User: The target is an anti-sigma factor antagonist from Pseudomonadota.

Target sequence: MKLNHKDFNGARLVTVCEDRIDAVCAIQFKDEMRKLTDEGPNRVVLDMSQVQFLDSSGLGAVVAVLKAKKSEQSLELASLQPAVHKVFRLTRMDTVFSIHDDATAAIESVANAS

Starting nanobody, numbered sequentially along the chain: QVQLQESGGGLVQPGGSLRLSCAASGFTLNTSVMYWVRQAPEKGLEWVSTIFASLGFDYYADSVKGRFTVSRDNAKNTLYLQMNSLKPEDAAQYYCAKLRESYDGPTLEYRGQGTQVTVSS

The predicted pose of the binder on its target:
């Protein structure tokens, strides 16, 4: 599981550099994301533009990261491909996450909000 | 072959309780993400709860939080929805559902036929 990150305007943009978040990598994804959310800016935007497939284990890992966050922190999603977005919609987890169409736009909007 | 069958619906008075069951076959509940949805007449599907069994987490819609609780019996491969302090607005057909593990095709869900909950004085 490869995650890249950069900080911009008081937010951390984390990019998933894999085409899948599934049972094979769900634990590693969860562990790496916890490291990236435990230290750094309170606002984290997860760029999922490269992710083509998300199964139940992958969904569970993303939700686990959200559940583990501190109350002053946020985890937002961005650039979900249609098949991945449908996983969130069917399970109604799209009502639990802030989901942006574009990761770059989401990061730029942080400057306006702060 | 994945199958889901809901049961335990019925008529109850406001303030009463019911426990719905979702009997599962063709997969093991303890490794799956399950969810409950409901549909009142002439309305769309409303989300009730999502269960992340392997992670020990449950989420609830605000409209049911504090009144509804999910649980499971792994020996029976059965998911439960305990509904307390029922209100008229809770009357609906209740479904349990599971994501289909997808391949190159569209993402789909498995859903049972549902069980009816009626709340009237």
């Amino acid at each position: 599981m490869k995650l890249n990150h950069k900080d911009f305007n008081g937010a951390r943009l984390v990019t998933v550099c894999e085409d899948r978040i599934d049972a094979v990598c769900a634990i590693q994804f969860k562990d790496e994301m916890r490291k990236l959310t435990d230290e750094g800016p309170n606002r984290v935007v997860l760029d999922m533009s490269q992710v083509q497939f998300l199964d139940s284990s992958g969904l569970g890992a993303v939700v686990a990261v959200l559940k583990a966050k501190k109350s002053e922190q946020s985890l937002e999603l961005a650039s979900l491909q249609p098949a991945v977005h449908k996983v969130f919609r069917l399970t109604r987890m799209d009502t639990v996450f802030s989901i942006h169409d574009d990761a770059t736009a989401a990061i730029e909007s942080v400057a306006n909000a702060s | 072959q994945v199958q889901l069958q809901e049961s335990g619906g019925g008529l109850v008075q406001p303030g009463g309780s019911l426990r719905l069951s979702c009997a599962a076959s063709g997969f093991t509940l303890n490794t799956s993400v399950m969810y409950w949805v409901r549909q009142a007449p002439e309305k769309g599907l409303e989300w009730v709860s999502t269960i992340f069994a392997s992670l020990g987490f449950d989420y609830y819609a605000d409209s049911v939080k504090g009144r509804f609780t999910v649980s499971r019996d792994n020996a029976k491969n059965t998911l439960y929805l305990q509904m307390n302090s029922l209100k008229p607005e809770d009357a609906a057909q209740y479904y349990c559902a599971k994501l289909r593990e997808s391949y190159d095709g569209p993402t789909l869900e498995y859903r049972g036929q549902g069980t009816q909950v009626t709340v009237s004085s």

Expert: Every structure and binding outcome here comes from computation, not experiment.

User: In the first trial, would E101V+S102E make the binder hold the target more firmly?

Expert: Yes, more firmly, the predictions say. In the binder's CDR3, Glu101 hydrogen-bonds to target Ser56 but lies against target Asp55, putting two negative charges together. Val101 gives up the hydrogen bond and packs against target Phe53 and Asp55. Binder residue 102 only grazes Phe53 as either serine or glutamate. Relief of charge repulsion is a plausible reason, though the edits are not tested separately. Both enter the baseline.

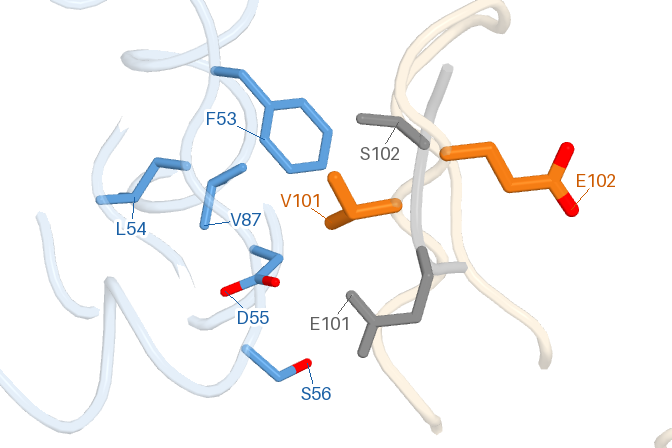
E101V+S102E near target Phe53, Asp55 and Ser56, with old side chains gray, new ones orange and target residues blue. Dashes in these pictures mark polar contacts in a single prediction; the text goes by what most predictions agree on, which may be fewer bonds.

User: Tell me plainly whether T50A+Y59I helps or harms binding.

Expert: It harms predicted binding badly. In CDR2, Thr50 hydrogen-bonds to the backbone of target Thr91, which alanine's side chain cannot do. Binder Tyr59 reaches target Val63, Lys67, Met93 and Val96, while the shorter isoleucine keeps only Val63 and Met93. Binder Tyr35 also loses its hold on target Leu90, and new CDR3 contacts apparently do not compensate. The baseline stays.

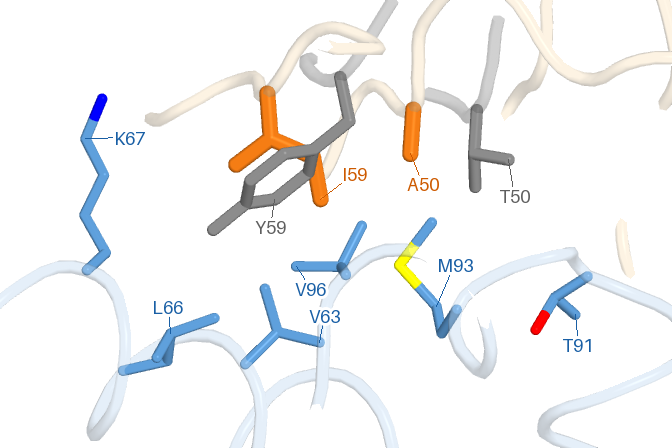
T50A+Y59I with target Val63, Lys67, Thr91, Met93 and Val96.

User: Does L99S+L108V reduce the binder's affinity?

Expert: Yes, predicted affinity falls sharply. In the baseline's CDR3, Leu99 rests against target Leu90 and Thr91, and Leu108 just brushes Leu90. The variant has no reliable bound pose, so its contacts are unknown. Shrinking both leucines may remove needed nonpolar surface, and neither edit is kept.

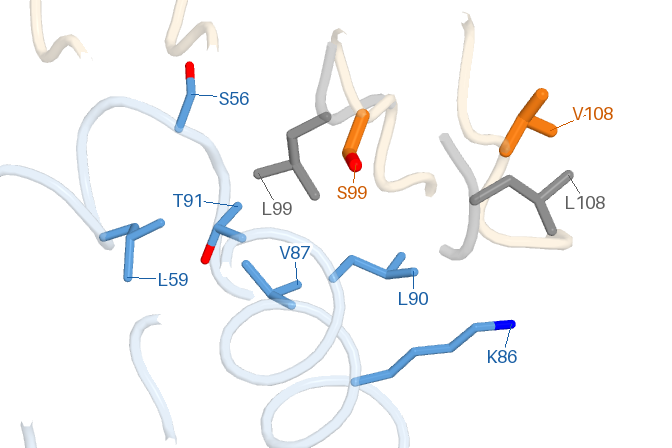
L99S+L108V with target Val87, Leu90 and Thr91.

User: Quick check on Y59R+Y103E: gain, loss, or wash?

Expert: A predicted loss. Binder Arg59 keeps target Val96 but drops the tyrosine's contacts with Val63, Lys67 and Met93. In CDR3, Tyr103 lies against target Arg20 and Phe53; glutamate keeps Phe53 and forms a salt bridge with Arg20. That charge pair may be worth less than the lost aromatic packing. The baseline is unchanged.

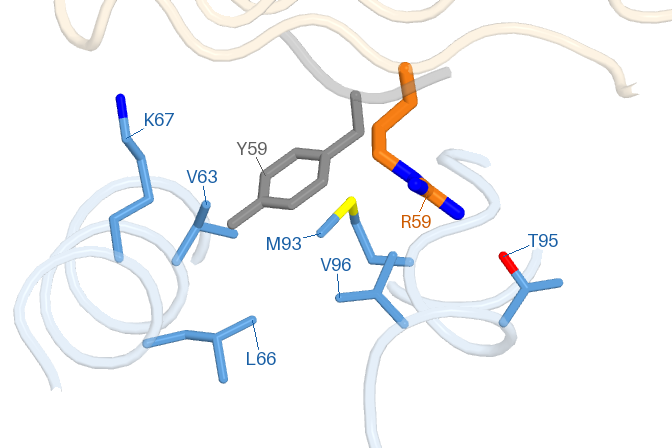
Y59R with target Val63, Lys67, Met93 and Val96.

User: What is the expected affinity change for L99H?

Expert: A large predicted decrease. Replacing the binder leucine that meets target Leu90 and Thr91 is enough by itself to leave the complex without a dependable pose. Histidine's flat, polar ring probably suits this spot poorly, and Leu99 stays.

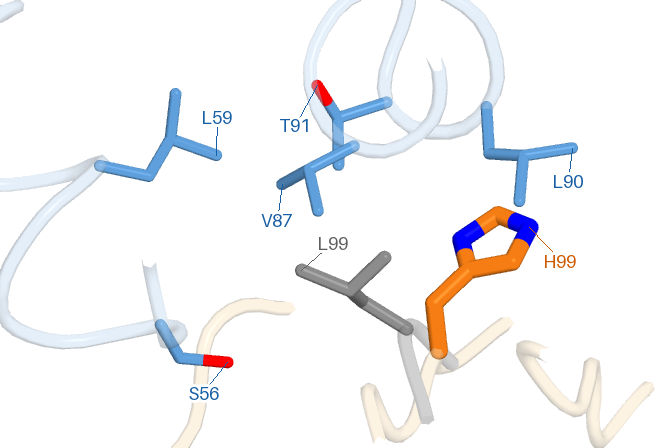
L99H among target Leu59, Val87, Leu90 and Thr91.

User: With L55S, would the binder hold on more firmly?

Expert: No, less firmly, as modelled. Leu55 in CDR2 covers target Gly60, where the lack of a side chain leaves the helix surface open to a close approach. Serine makes no lasting target contact, probably being too short and polar to cover that patch. The edit is dropped.

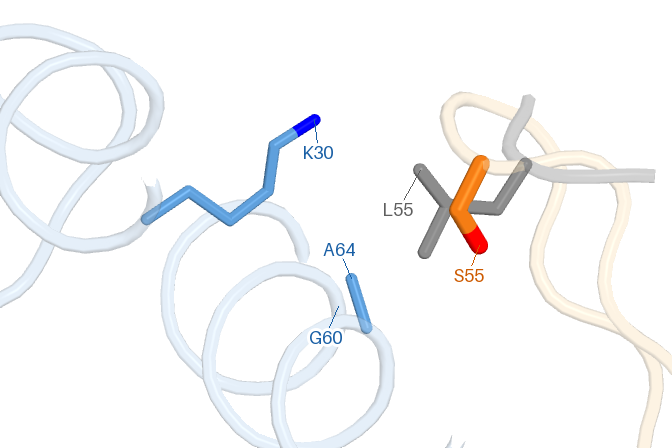
L55S near target Gly60 and Ala64.

User: Does L55Q+L99V help or harm binding?

Expert: It is predicted to harm it severely. The binder leucines being replaced touch target Gly60 from position 55, and target Leu90 and Thr91 from position 99. One becomes polar and the other shorter, but the resulting pose is too uncertain to read, and the blame cannot be divided. The baseline keeps both leucines.

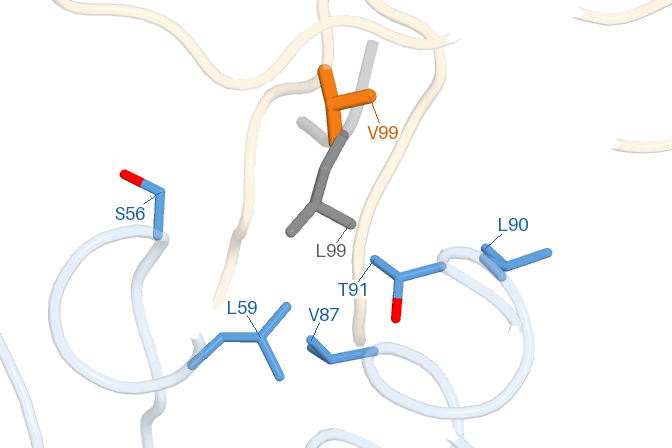
L99V with target Leu59, Val87, Leu90 and Thr91.

User: Does L99Q reduce affinity?

Expert: Yes, computed affinity drops steeply. Glutamine is close to leucine in size, yet the binder's packing on target Leu90 and Thr91 gives way to no trustworthy pose. This suggests that the position needs nonpolar character as well as bulk. The baseline stands.

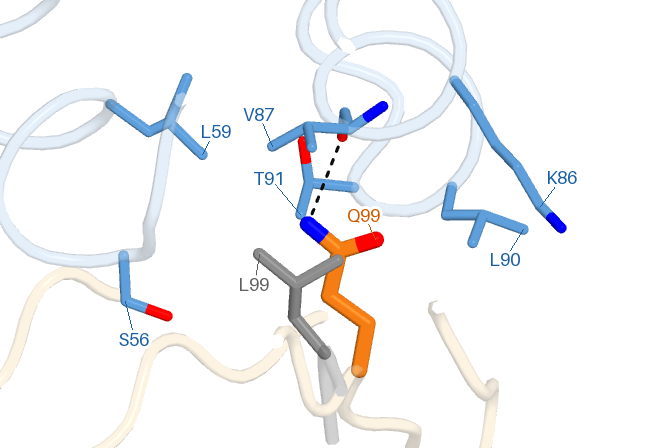
L99Q with target Ser56, Val87, Leu90 and Thr91.

User: Is E102W a gain, a loss, or a wash?

Expert: A loss in predicted binding. Like glutamate, tryptophan at this CDR3 position only skims target Phe53, so the big ring adds no real packing. Binder Tyr59 also loses target Met93, but the local contacts do not explain the result. Glu102 stays.

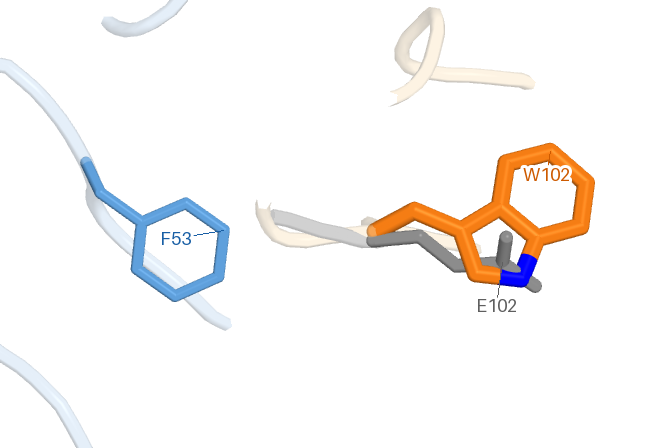
E102W beside target Phe53.

User: What affinity change is expected for T107F?

Expert: A decrease is expected. Thr107 in CDR3 sits against target Lys86 and Val87 and makes a backbone hydrogen bond to Lys86. Phenylalanine holds no consistent target contact, and binder Tyr103 comes away from target Phe53. The ring may shift how the loop lies, and the edit is left out.

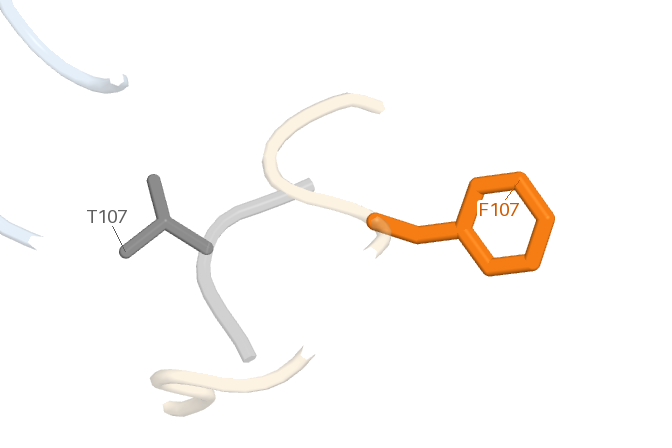
T107F with the old binder overlaid on the new pose and no target residue near enough to draw.

User: Would V101T give the binder a firmer hold?

Expert: No, the predicted hold is weaker. Threonine has valine's shape with a hydroxyl in place of one methyl, and it keeps target Asp55 but loses Phe53. Other CDR3 contacts, with target Arg20, Lys86 and Leu90, also lapse. A nonpolar group seems to suit the Phe53 ring better, and Val101 remains.

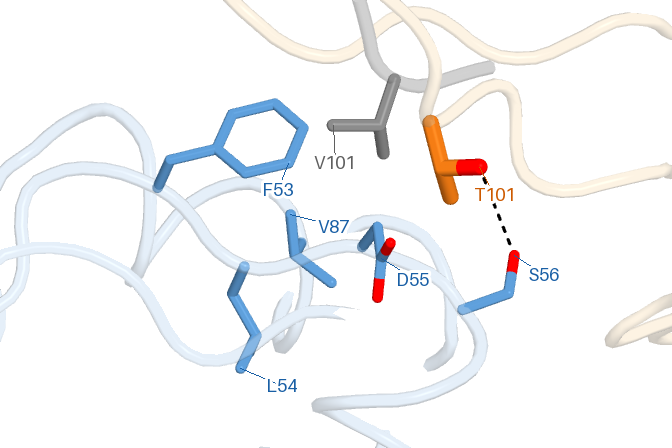
V101T with target Phe53, Asp55 and Ser56.

User: Tell me whether Y35F helps or harms.

Expert: It helps predicted binding. Tyr35 in CDR1 touches target Leu90 and Thr91 and hydrogen-bonds to the Leu90 backbone; phenylalanine keeps only Thr91. Meanwhile binder Leu55 gains target Val63 and Ala64 and a backbone hydrogen bond to Lys67, although binder Phe57, Leu99 and Tyr103 lose target Ala64, Leu90 and Arg20, respectively. Removing the hydroxyl may let the binder settle more favorably. Y35F joins the baseline.

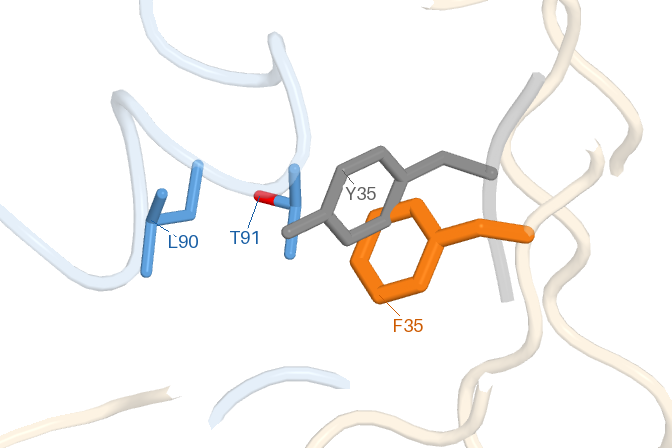
Y35F beside target Leu90 and Thr91.

User: Does T107P lower affinity?

Expert: Yes, modelled affinity falls a long way. In the current baseline, binder Thr107 only grazes target Leu90. Proline meets target Ala83, Lys86 and Val87, with a backbone hydrogen bond to Lys86. However, binder Leu55 loses its new contacts with target Val63, Ala64 and Lys67. A local gain may come at the cost of CDR2's fit, though the contacts do not clearly explain so large a drop. Thr107 stays.

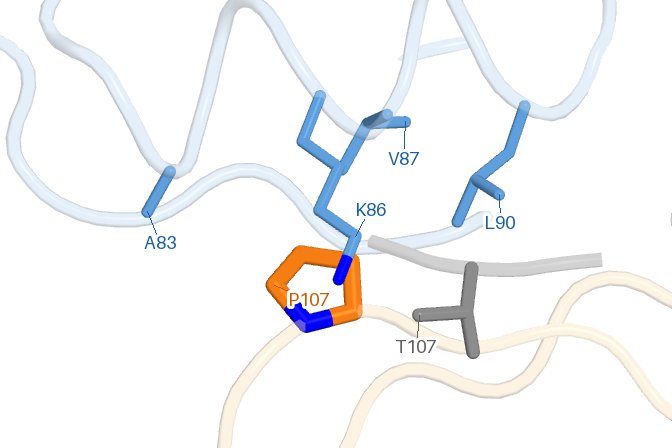
T107P with target Ala83, Lys86, Val87 and Leu90, the old binder overlaid on the new pose.

User: Quick check on T50V+L55P: gain, loss, or wash?

Expert: A large predicted loss. Binder Val50 lacks the hydroxyl that bonds to the backbone of target Thr91, and it scarcely reaches Thr91 or Met93. Binder Pro55 gives up leucine's packing on target Gly60, Val63 and Ala64 and the backbone bond to Lys67, perhaps by constraining the loop. Either edit could be responsible, and neither is kept.

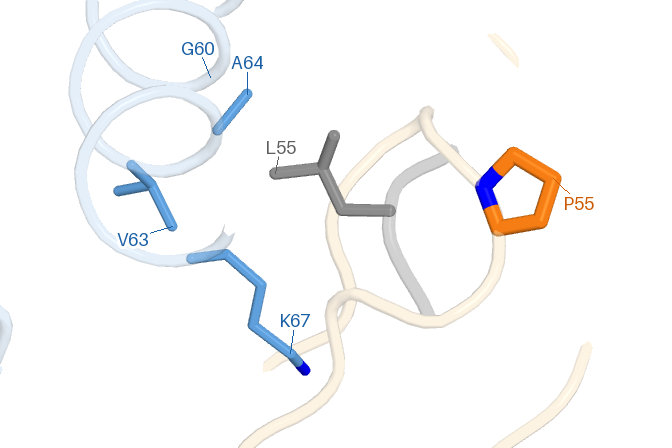
L55P with target Gly60, Val63, Ala64 and Lys67.

User: What is the expected affinity change for F52Y+L99F?

Expert: A large computed decrease. Phe52 in CDR2 lies on a nonpolar patch of target Leu59, Gly60, Val63 and Met93, while binder Leu99 now touches target Ser56 and Thr91. The variant cannot be placed with confidence. A buried hydroxyl at 52 or crowding at 99 might be the cause. The baseline holds.

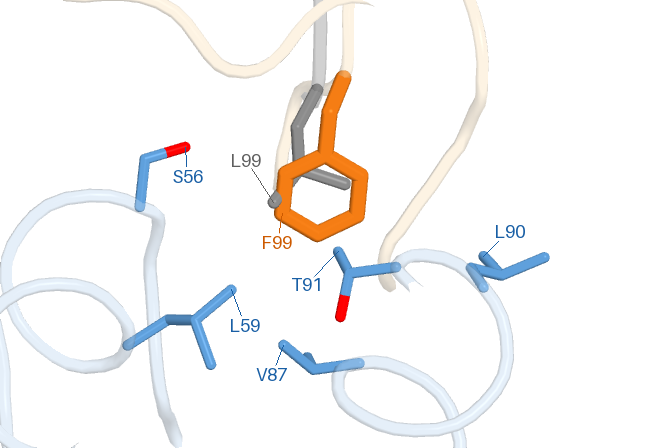
L99F among target Ser56, Leu59, Leu90 and Thr91.

User: Would the binder grip more firmly with F52L+V101L?

Expert: No, far less firmly in the predictions. Binder Leu52 keeps target Leu59 and Val63 but loses Gly60 and Met93. Binder Leu101 keeps target Asp55 but loses Phe53, as threonine does. Both replacements are hydrophobic, which suggests that shape matters at one or both sites. Neither carries forward.

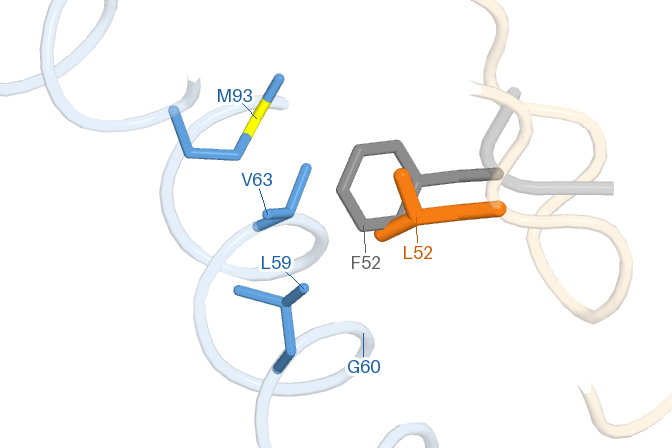
F52L with target Leu59, Gly60, Val63 and Met93.

User: Plainly, does F52I+L55I help or harm?

Expert: It helps, by prediction. Binder Ile52 loses target Gly60 but keeps Leu59, Val63 and, unlike leucine, Met93. Binder Ile55 retains target Gly60, Val63 and Ala64 and the backbone bond to Lys67. Binder Pro106 gains a backbone hydrogen bond to target Lys86 and binder Leu99 loses target Thr91, but both shifts also occur with F52L+V101L, so they cannot alone explain the gain. Isoleucine's branching near the backbone may fit better at either position. Both edits enter the baseline.

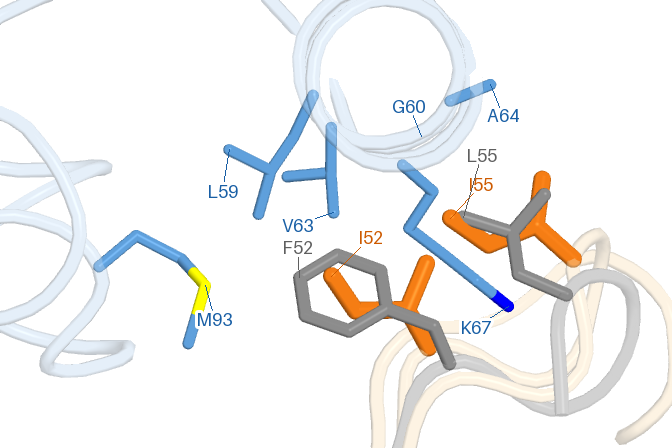
F52I+L55I with target Leu59, Gly60, Val63, Ala64, Lys67 and Met93.

User: Which design is best overall?

Expert: The one carrying Y35F+F52I+L55I+E101V+S102E. It is predicted to bind far better than the starting nanobody, and its interface is modelled with confidence.

Final sequence: QVQLQESGGGLVQPGGSLRLSCAASGFTLNTSVMFWVRQAPEKGLEWVSTIIASIGFDYYADSVKGRFTVSRDNAKNTLYLQMNSLKPEDAAQYYCAKLRVEYDGPTLEYRGQGTQVTVSS

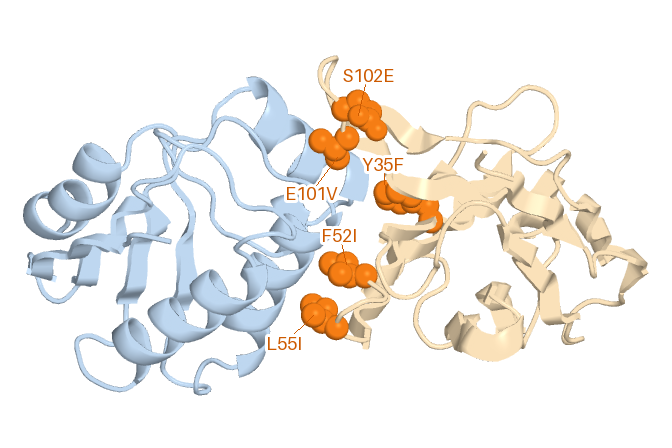
The whole final complex, with the target pale blue, the binder pale orange and side chains that differ from the start as orange spheres.

User: What does this target want from a binder?

Expert: The predictions favor closely fitted nonpolar side chains, with CDR2 supplying much of the interface. Binder Ile52, Ile55 and Phe57 together cover the target helix from Leu59 to Lys67 and nearby Met93. Binder Tyr59 lies against target Arg92, Met93 and Val96 and hydrogen-bonds to Thr95, while binder Thr50 offers a hydroxyl to the target's Thr91 backbone. The preferences at 50, 52 and 59 rest on paired edits, so they are less certain.

Elsewhere they favor phenylalanine over tyrosine at binder position 35, beside target Leu90 and Thr91, and a compact, uncharged valine at 101, against target Phe53 and Asp55. Binder Pro106, never edited, meets target Lys86, Val87 and Leu90. They also favor keeping binder Leu99: although it has no firm target contact in the final model, every variant that replaces it lacks a reliable pose.

They disfavor polar replacements at binder positions 55, 99 and 101, tryptophan at 102, and phenylalanine or proline at 107. A new salt bridge or hydrogen bond does not ensure better predicted binding, particularly when packing is lost elsewhere.